# Mutating a minibinder against an ANTAR domain-containing protein

The target is an ANTAR domain-containing protein from Frankiaceae, possibly a single domain of it.

Target sequence: MTEPGQVTTSGWLGGADGRRLLASYLNHQLADAAAALRLARRMAGIHRDSAFGVALMGISTELAQDQASVRAVMDRLDLPTSRYRAAVGLLVDTAARLTPTSQLQARSPLRPALELAALRLAVERKWTVWTTLRALVDQDSRLDPGRLDALAYRARRQADSLDELRHDAARAALSPRTHTDAASA

Starting binder: MSKDKKLSNEEGQKAAIKLLKKMAESPEEDWPKFEEEFEKLFESLSEEHQKELIDKLKEILKNY

In silico complex, binder last:
Amino acid sequence: MTEPGQVTTSGWLGGADGRRLLASYLNHQLADAAAALRLARRMAGIHRDSAFGVALMGISTELAQDQASVRAVMDRLDLPTSRYRAAVGLLVDTAARLTPTSQLQARSPLRPALELAALRLAVERKWTVWTTLRALVDQDSRLDPGRLDALAYRARRQADSLDELRHDAARAALSPRTHTDAASA
Amino acid sequence: MSKDKKLSNEEGQKAAIKLLKKMAESPEEDWPKFEEEFEKLFESLSEEHQKELIDKLKEILKNY
Repeated sequence: MTEPGQVTTSGWLGGADGRRLLASYLNHQLADAAAALRLARRMAGIHRDSAFGVALMGISTELAQDQASVRAVMDRLDLPTSRYRAAVGLLVDTAARLTPTSQLQARSPLRPALELAALRLAVERKWTVWTTLRALVDQDSRLDPGRLDALAYRARRQADSLDELRHDAARAALSPRTHTDAASA
Repeated sequence: MSKDKKLSNEEGQKAAIKLLKKMAESPEEDWPKFEEEFEKLFESLSEEHQKELIDKLKEILKNY
């Protein structure tokens, strides 16, 4: 019987089943990160002439860096990236945009608020990536606790910023007499 | 099937687009089976055609 500490050390991450599970998890998270980055960049472009767009460009830059950080962790842990999972993520993202509900919402004055909510949820999921990896630090010295803590903190800032932007976008869309800007655009 | 790689680029893209449309018209609870079908299709393509399919999906996504 393996002691709990021995199971949670390099043995778990060195075991074939543990490595496959972590690789699968991180590859799903890479696909999710790619979808979030695509959405953030599209929104930043649409709104580029506003403070809204400036904030989204900053967040997009950070999201790209965060995606690279996930890849760097996978590389340090010798976990393979999967182009199949990335391609499936792209398929799912594309299918979601083609649904009747999404197409009806494309003209909605609430669309920016809905998209910001989706981005915020994606950033919250990214926060769980960092905190999950942080929980493994005592088990594998290749994980850098200081960097993971900084990335988790950054995800919190991103979520808060997106929630503030979402609230502002929703208030603007639902206020009397603001429909002129949304409807005419 | 991967050793044959018989699907042309055009055939692979048509199959993927057909799958995408069926997926978009289906309840989301059915989406895992479409994802599995796509993985099999994708794996059956050459690396060159896989890249071209990814580029095609990105192009479709850009328009929505």

Every structure and binding change described here is a computational prediction, and none was observed in an experiment.

## Step 1: L to D at position 57

Mutating L to D at position 57 put the binder far behind the parent sequence in the prediction. L57, in the binder's third helix, had packed against the target's L90, and with aspartate there the model could not place the binder reliably. A short, charged side chain was probably a poor partner for that nonpolar surface.

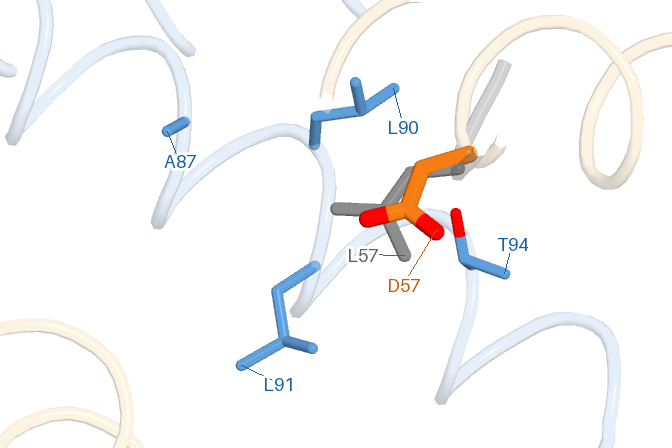
L to D at position 57, overlaid on the parent's pose near target A87, L90, L91 and T94, with the old side chain gray, the new one orange and target residues blue. Dashes in these pictures mark polar contacts in a single prediction; the text follows the consensus of the predictions, so the two can differ.

## Step 2: F to M at position 38

The variant with F to M at position 38 came out far behind in the prediction. From the second helix, F38 had covered the target's A87, V88 and L91, whereas the mutant had no dependable binding arrangement. Methionine is also hydrophobic, but its flexible chain may not have replaced the shape of a flat ring.

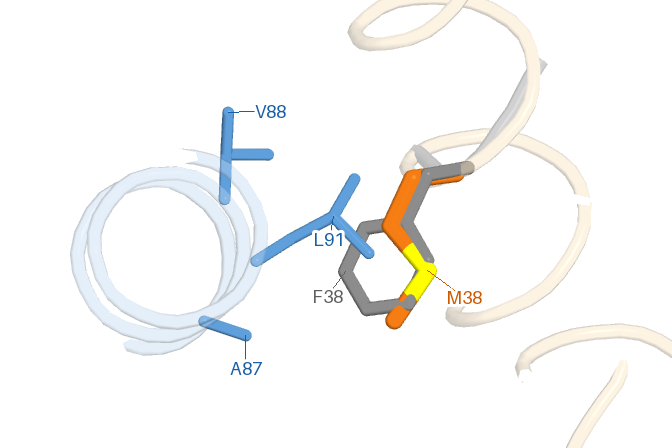
F to M at position 38, overlaid on the parent's pose beside target A87, V88 and L91.

## Step 3: Y to R at position 64

With Y to R at position 64, the prediction fell behind the parent sequence. This last residue of the binder had packed against the target's L98 and made backbone hydrogen bonds to R97 and R111. Arginine only lay against R97. Losing those contacts while bringing a positive charge up to another probably accounted for the setback.

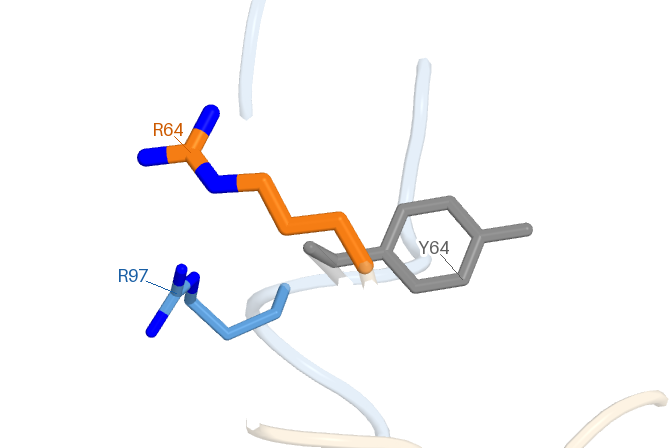
Y to R at position 64 beside target R97, with the old binder overlaid on the new pose.

## Step 4: F to I at position 38

Changing F to I at position 38 left the design far behind in the prediction. The ring's packing on target A87, V88 and L91 gave way to an uncertain placement of the whole binder. Isoleucine is smaller and branches near the backbone, so this again suggested that shape mattered as well as hydrophobicity.

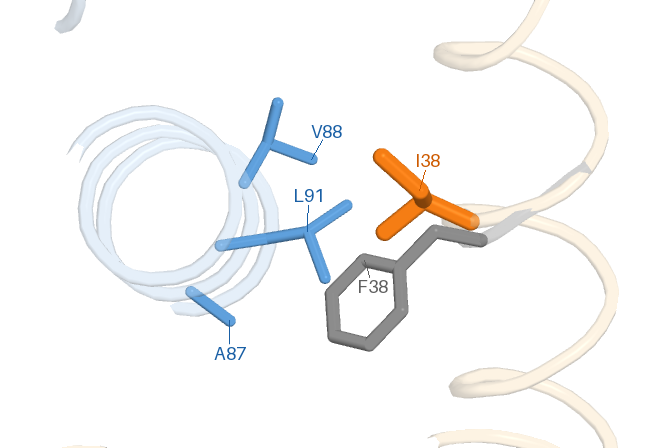
F to I at position 38, overlaid on the parent's pose near target A87, V88 and L91.

## Step 5: L to T at position 57

L to T at position 57 also came out far behind, with no trustworthy model of the complex. Threonine is uncharged, so aspartate's charge could not be the whole story at this position. Both replacements are shorter and more polar than leucine, and both probably gave up packing against target L90 or within the binder itself.

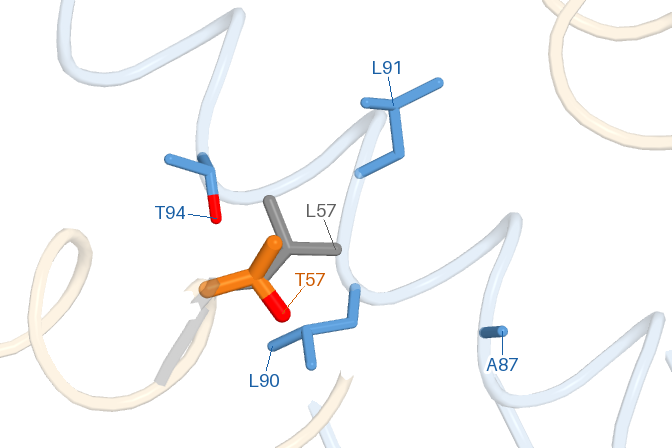
L to T at position 57, overlaid on the parent's pose near target A87, L90, L91 and T94.

## Step 6: F to Y at position 42

The prediction for F to Y at position 42 was about level with the parent sequence, which was retained. F42, in the second helix, had packed against target R83, Y84 and A87. The binder now took a different pose, with Y42 against target A95 and L98. The tie therefore did not show that the original site could accommodate an added hydroxyl.

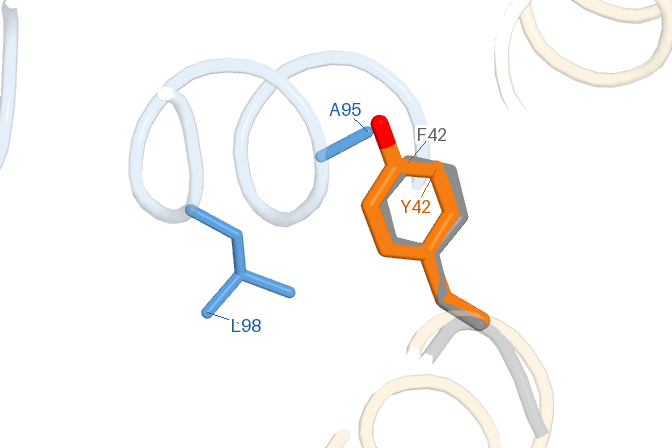
F to Y at position 42 near target A95 and L98, with the old binder overlaid on the new pose.

## Step 7: K to E at position 58

K to E at position 58 came out ahead in the prediction and became the parent sequence. Lysine and glutamate both packed against target L90 from the third helix, so the contacts did not explain the gain. Negative charge may have suited a target face bordered by arginines, although E58 made no salt bridge to it.

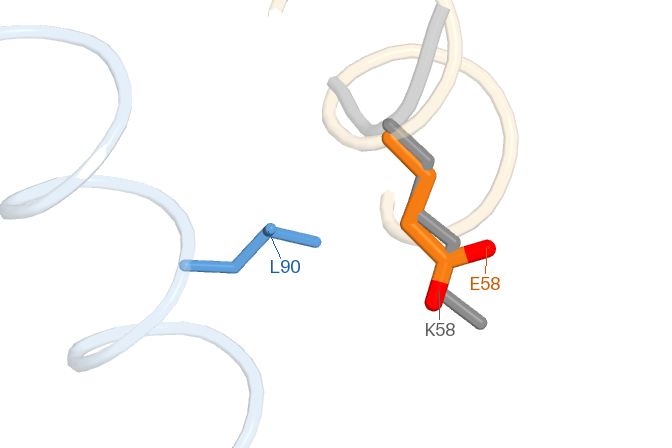
K to E at position 58 beside target L90.

## Step 8: A to N at position 24

Swapping A to N at position 24 put the design behind its new parent in the prediction. A24, in the first helix, had sat against target L98. Asparagine only grazed A95, L98 and T99, and the binder's W31 lost its contact with T99. The larger, polar side chain seemed to loosen this end of the interface.

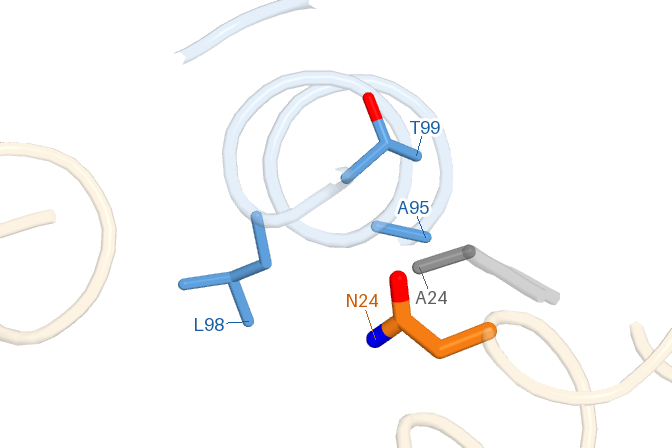
A to N at position 24 near target A95, L98 and T99.

## Step 9: F to W at position 38

The F to W mutation at position 38 finished far behind in the prediction. Tryptophan kept the packing on target A87, V88 and L91 and added a hydrogen bond to the backbone of A87. Nearby, the binder's E39 traded target Y84 for V88 and a salt bridge with R85, while its I54 lost touch with R83.

These contacts did not account for so large a drop. Since both smaller and larger replacements had fared badly, the site probably needed phenylalanine's particular fit.

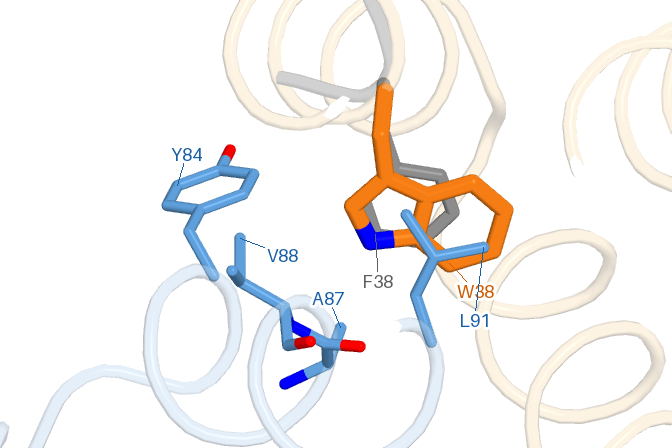
F to W at position 38 beside target Y84, A87, V88 and L91.

## Step 10: L to I at position 20

With L to I at position 20, the design moved ahead in the prediction, and the mutation was kept. L20, in the first helix, had packed against target L91, T94, A95 and L98. Isoleucine held on to all but L98. Elsewhere, binder F38 gained target Y84 and binder L61 gained L90, while I60 lost T94. Moving the side chain's branch may have let the helices settle better against the target.

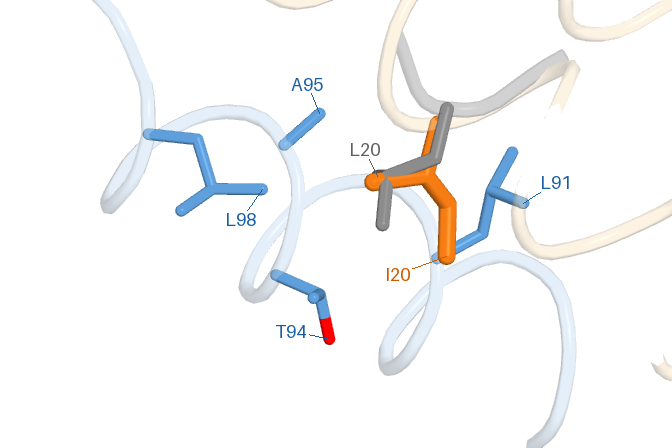
L to I at position 20 near target L91, T94, A95 and L98.

## Step 11: E to K at position 35

E to K at position 35 made no real difference to the prediction and was not carried forward. Glutamate had packed against target V88 and V92 from the second helix, and lysine touched only V88. The contact probably relied on the side chain's nonpolar stem more than on its charge.

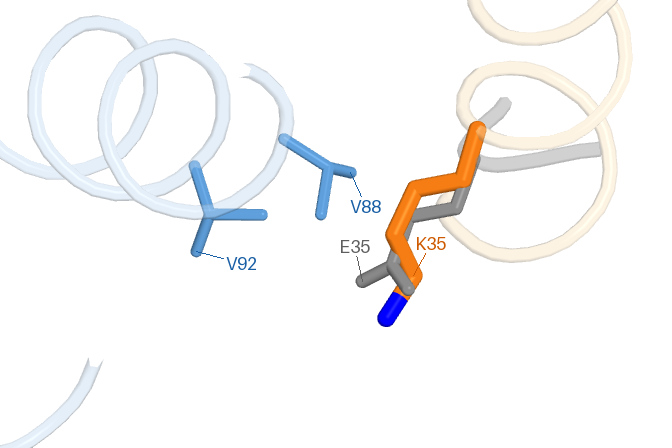
E to K at position 35 beside target V88 and V92.

## Step 12: L to V at position 61

The prediction put L to V at position 61 ahead, making this variant the parent sequence. Near the end of the third helix, L61 had packed against target R38, L90, D93, T94 and R97, with a backbone hydrogen bond to R97. Valine kept only the packing on D93 and T94.

The binder's K51 also stopped holding its positive charge close to target R83. Less repulsion, or an easier fit for the smaller side chain, may have outweighed the lost contacts.

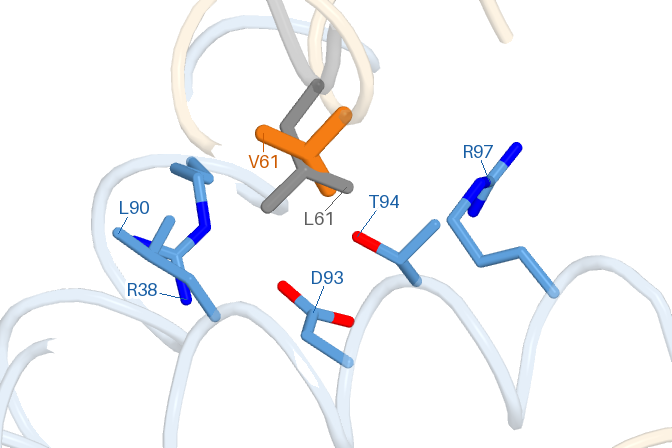
L to V at position 61 among target R38, L90, D93, T94 and R97.

## Step 13: A to G at position 16

A to G at position 16 came out behind in the prediction. Both residues only brushed target L91, so direct contact explained little. Glycine tends to destabilize helices and may have weakened the binder's first one. The like-charge pairing of binder K51 and target R83 also returned.

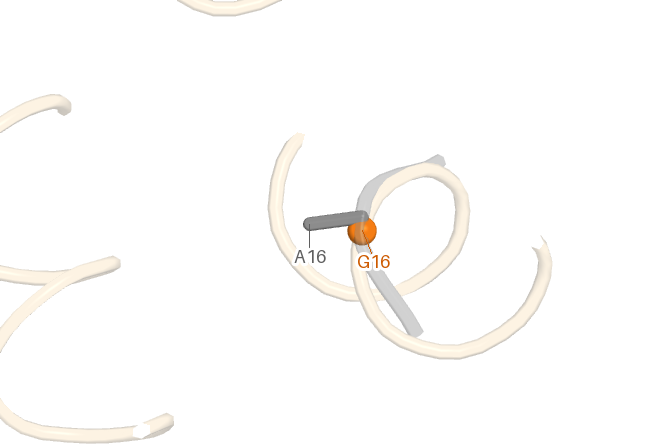
A to G at position 16, with no target residue close enough to be drawn.

## Step 14: F to L at position 42

Mutating F to L at position 42 sent the design far behind in the prediction. Phenylalanine had spanned target R83, Y84 and A87, but leucine reached only Y84. The binder's F38 and E39 lost Y84, and its Q50 lost a hydrogen bond to R83. New salt bridges from binder E35 and E39 to target R85 did not make up the difference, suggesting that the ring had supported the packing around it.

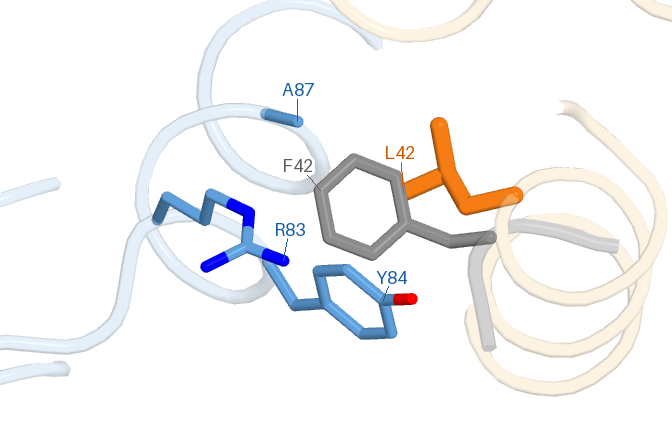
F to L at position 42 beside target R83, Y84 and A87.

## Step 15: F to I at position 38

Tried on the current parent sequence, F to I at position 38 again came out far behind. F38 had by now packed against target Y84 as well as A87, V88 and L91, and without it the binder's placement was once more uncertain. The mutations kept along the way had apparently not eased the need for this ring.

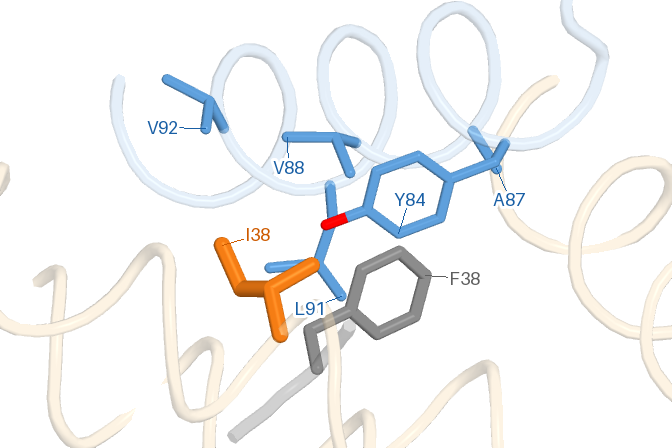
F to I at position 38, overlaid on the parent's pose near target Y84, A87, V88, L91 and V92.

## Step 16: I to M at position 54

I to M at position 54 trailed the parent sequence in the prediction. From the third helix, isoleucine had packed against target R83 and A87, and methionine extended this to A86. Binder E39 and I60 picked up target V88 and T94, respectively, but F38 lost Y84 and K51 lost R83. The longer side chain may have disturbed its neighbors' fit.

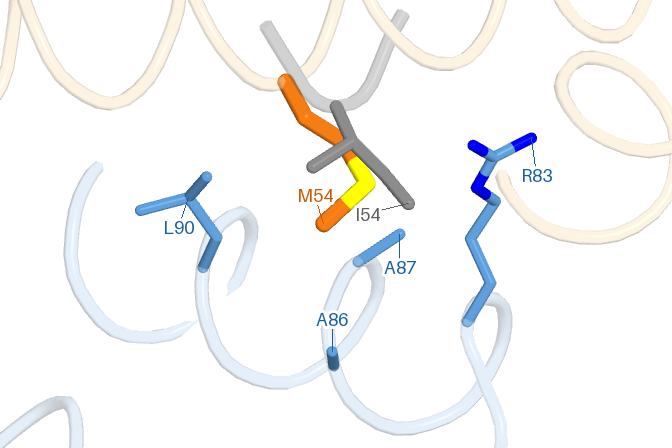
I to M at position 54 near target R83, A86, A87 and L90.

## The final design

The best design came from step 12 and carried L to I at position 20, K to E at position 58 and L to V at position 61. It came out far ahead of the starting binder in the prediction, with a confidently modelled interface.

Final binder: MSKDKKLSNEEGQKAAIKLIKKMAESPEEDWPKFEEEFEKLFESLSEEHQKELIDKLEEIVKNY

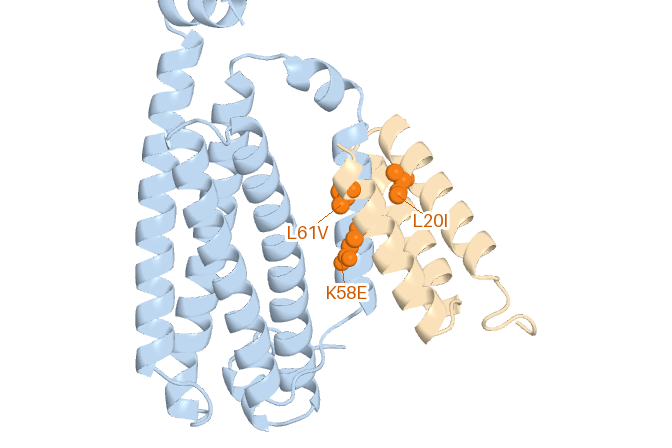
The final complex, with the target pale blue, the binder pale orange and the side chains that differ from the start as orange spheres.

## What this target wants from a binder

The predictions favored close, mostly nonpolar packing along the target's helical stretch from R83 to L98. The most sensitive binder positions were 38, 42 and 57. Phenylalanine suited position 38, over target Y84, A87, V88 and L91, and position 42, over R83, Y84 and A87. Leucine suited position 57, against L90.

Around these, the predictions preferred isoleucine at binder positions 20 and 54, valine at 61, alanine at 16 and 24, glutamate at 58 and tyrosine at 64. Position 35 tolerated either charge. Binder M23 and W31 covered target V92 and A95, and E47 and Q50 made polar contacts with R83, though none of these was tested by mutation.

The predictions argued against resizing F38, removing the ring at 42, placing short polar residues at 57, or putting glycine at 16, asparagine at 24 or methionine at 54. Positive charge close to the target's arginines also looked best avoided. Extra contacts alone were a poor guide, since W38 added a hydrogen bond and fell far behind, while V61 touched less of the target and came out ahead.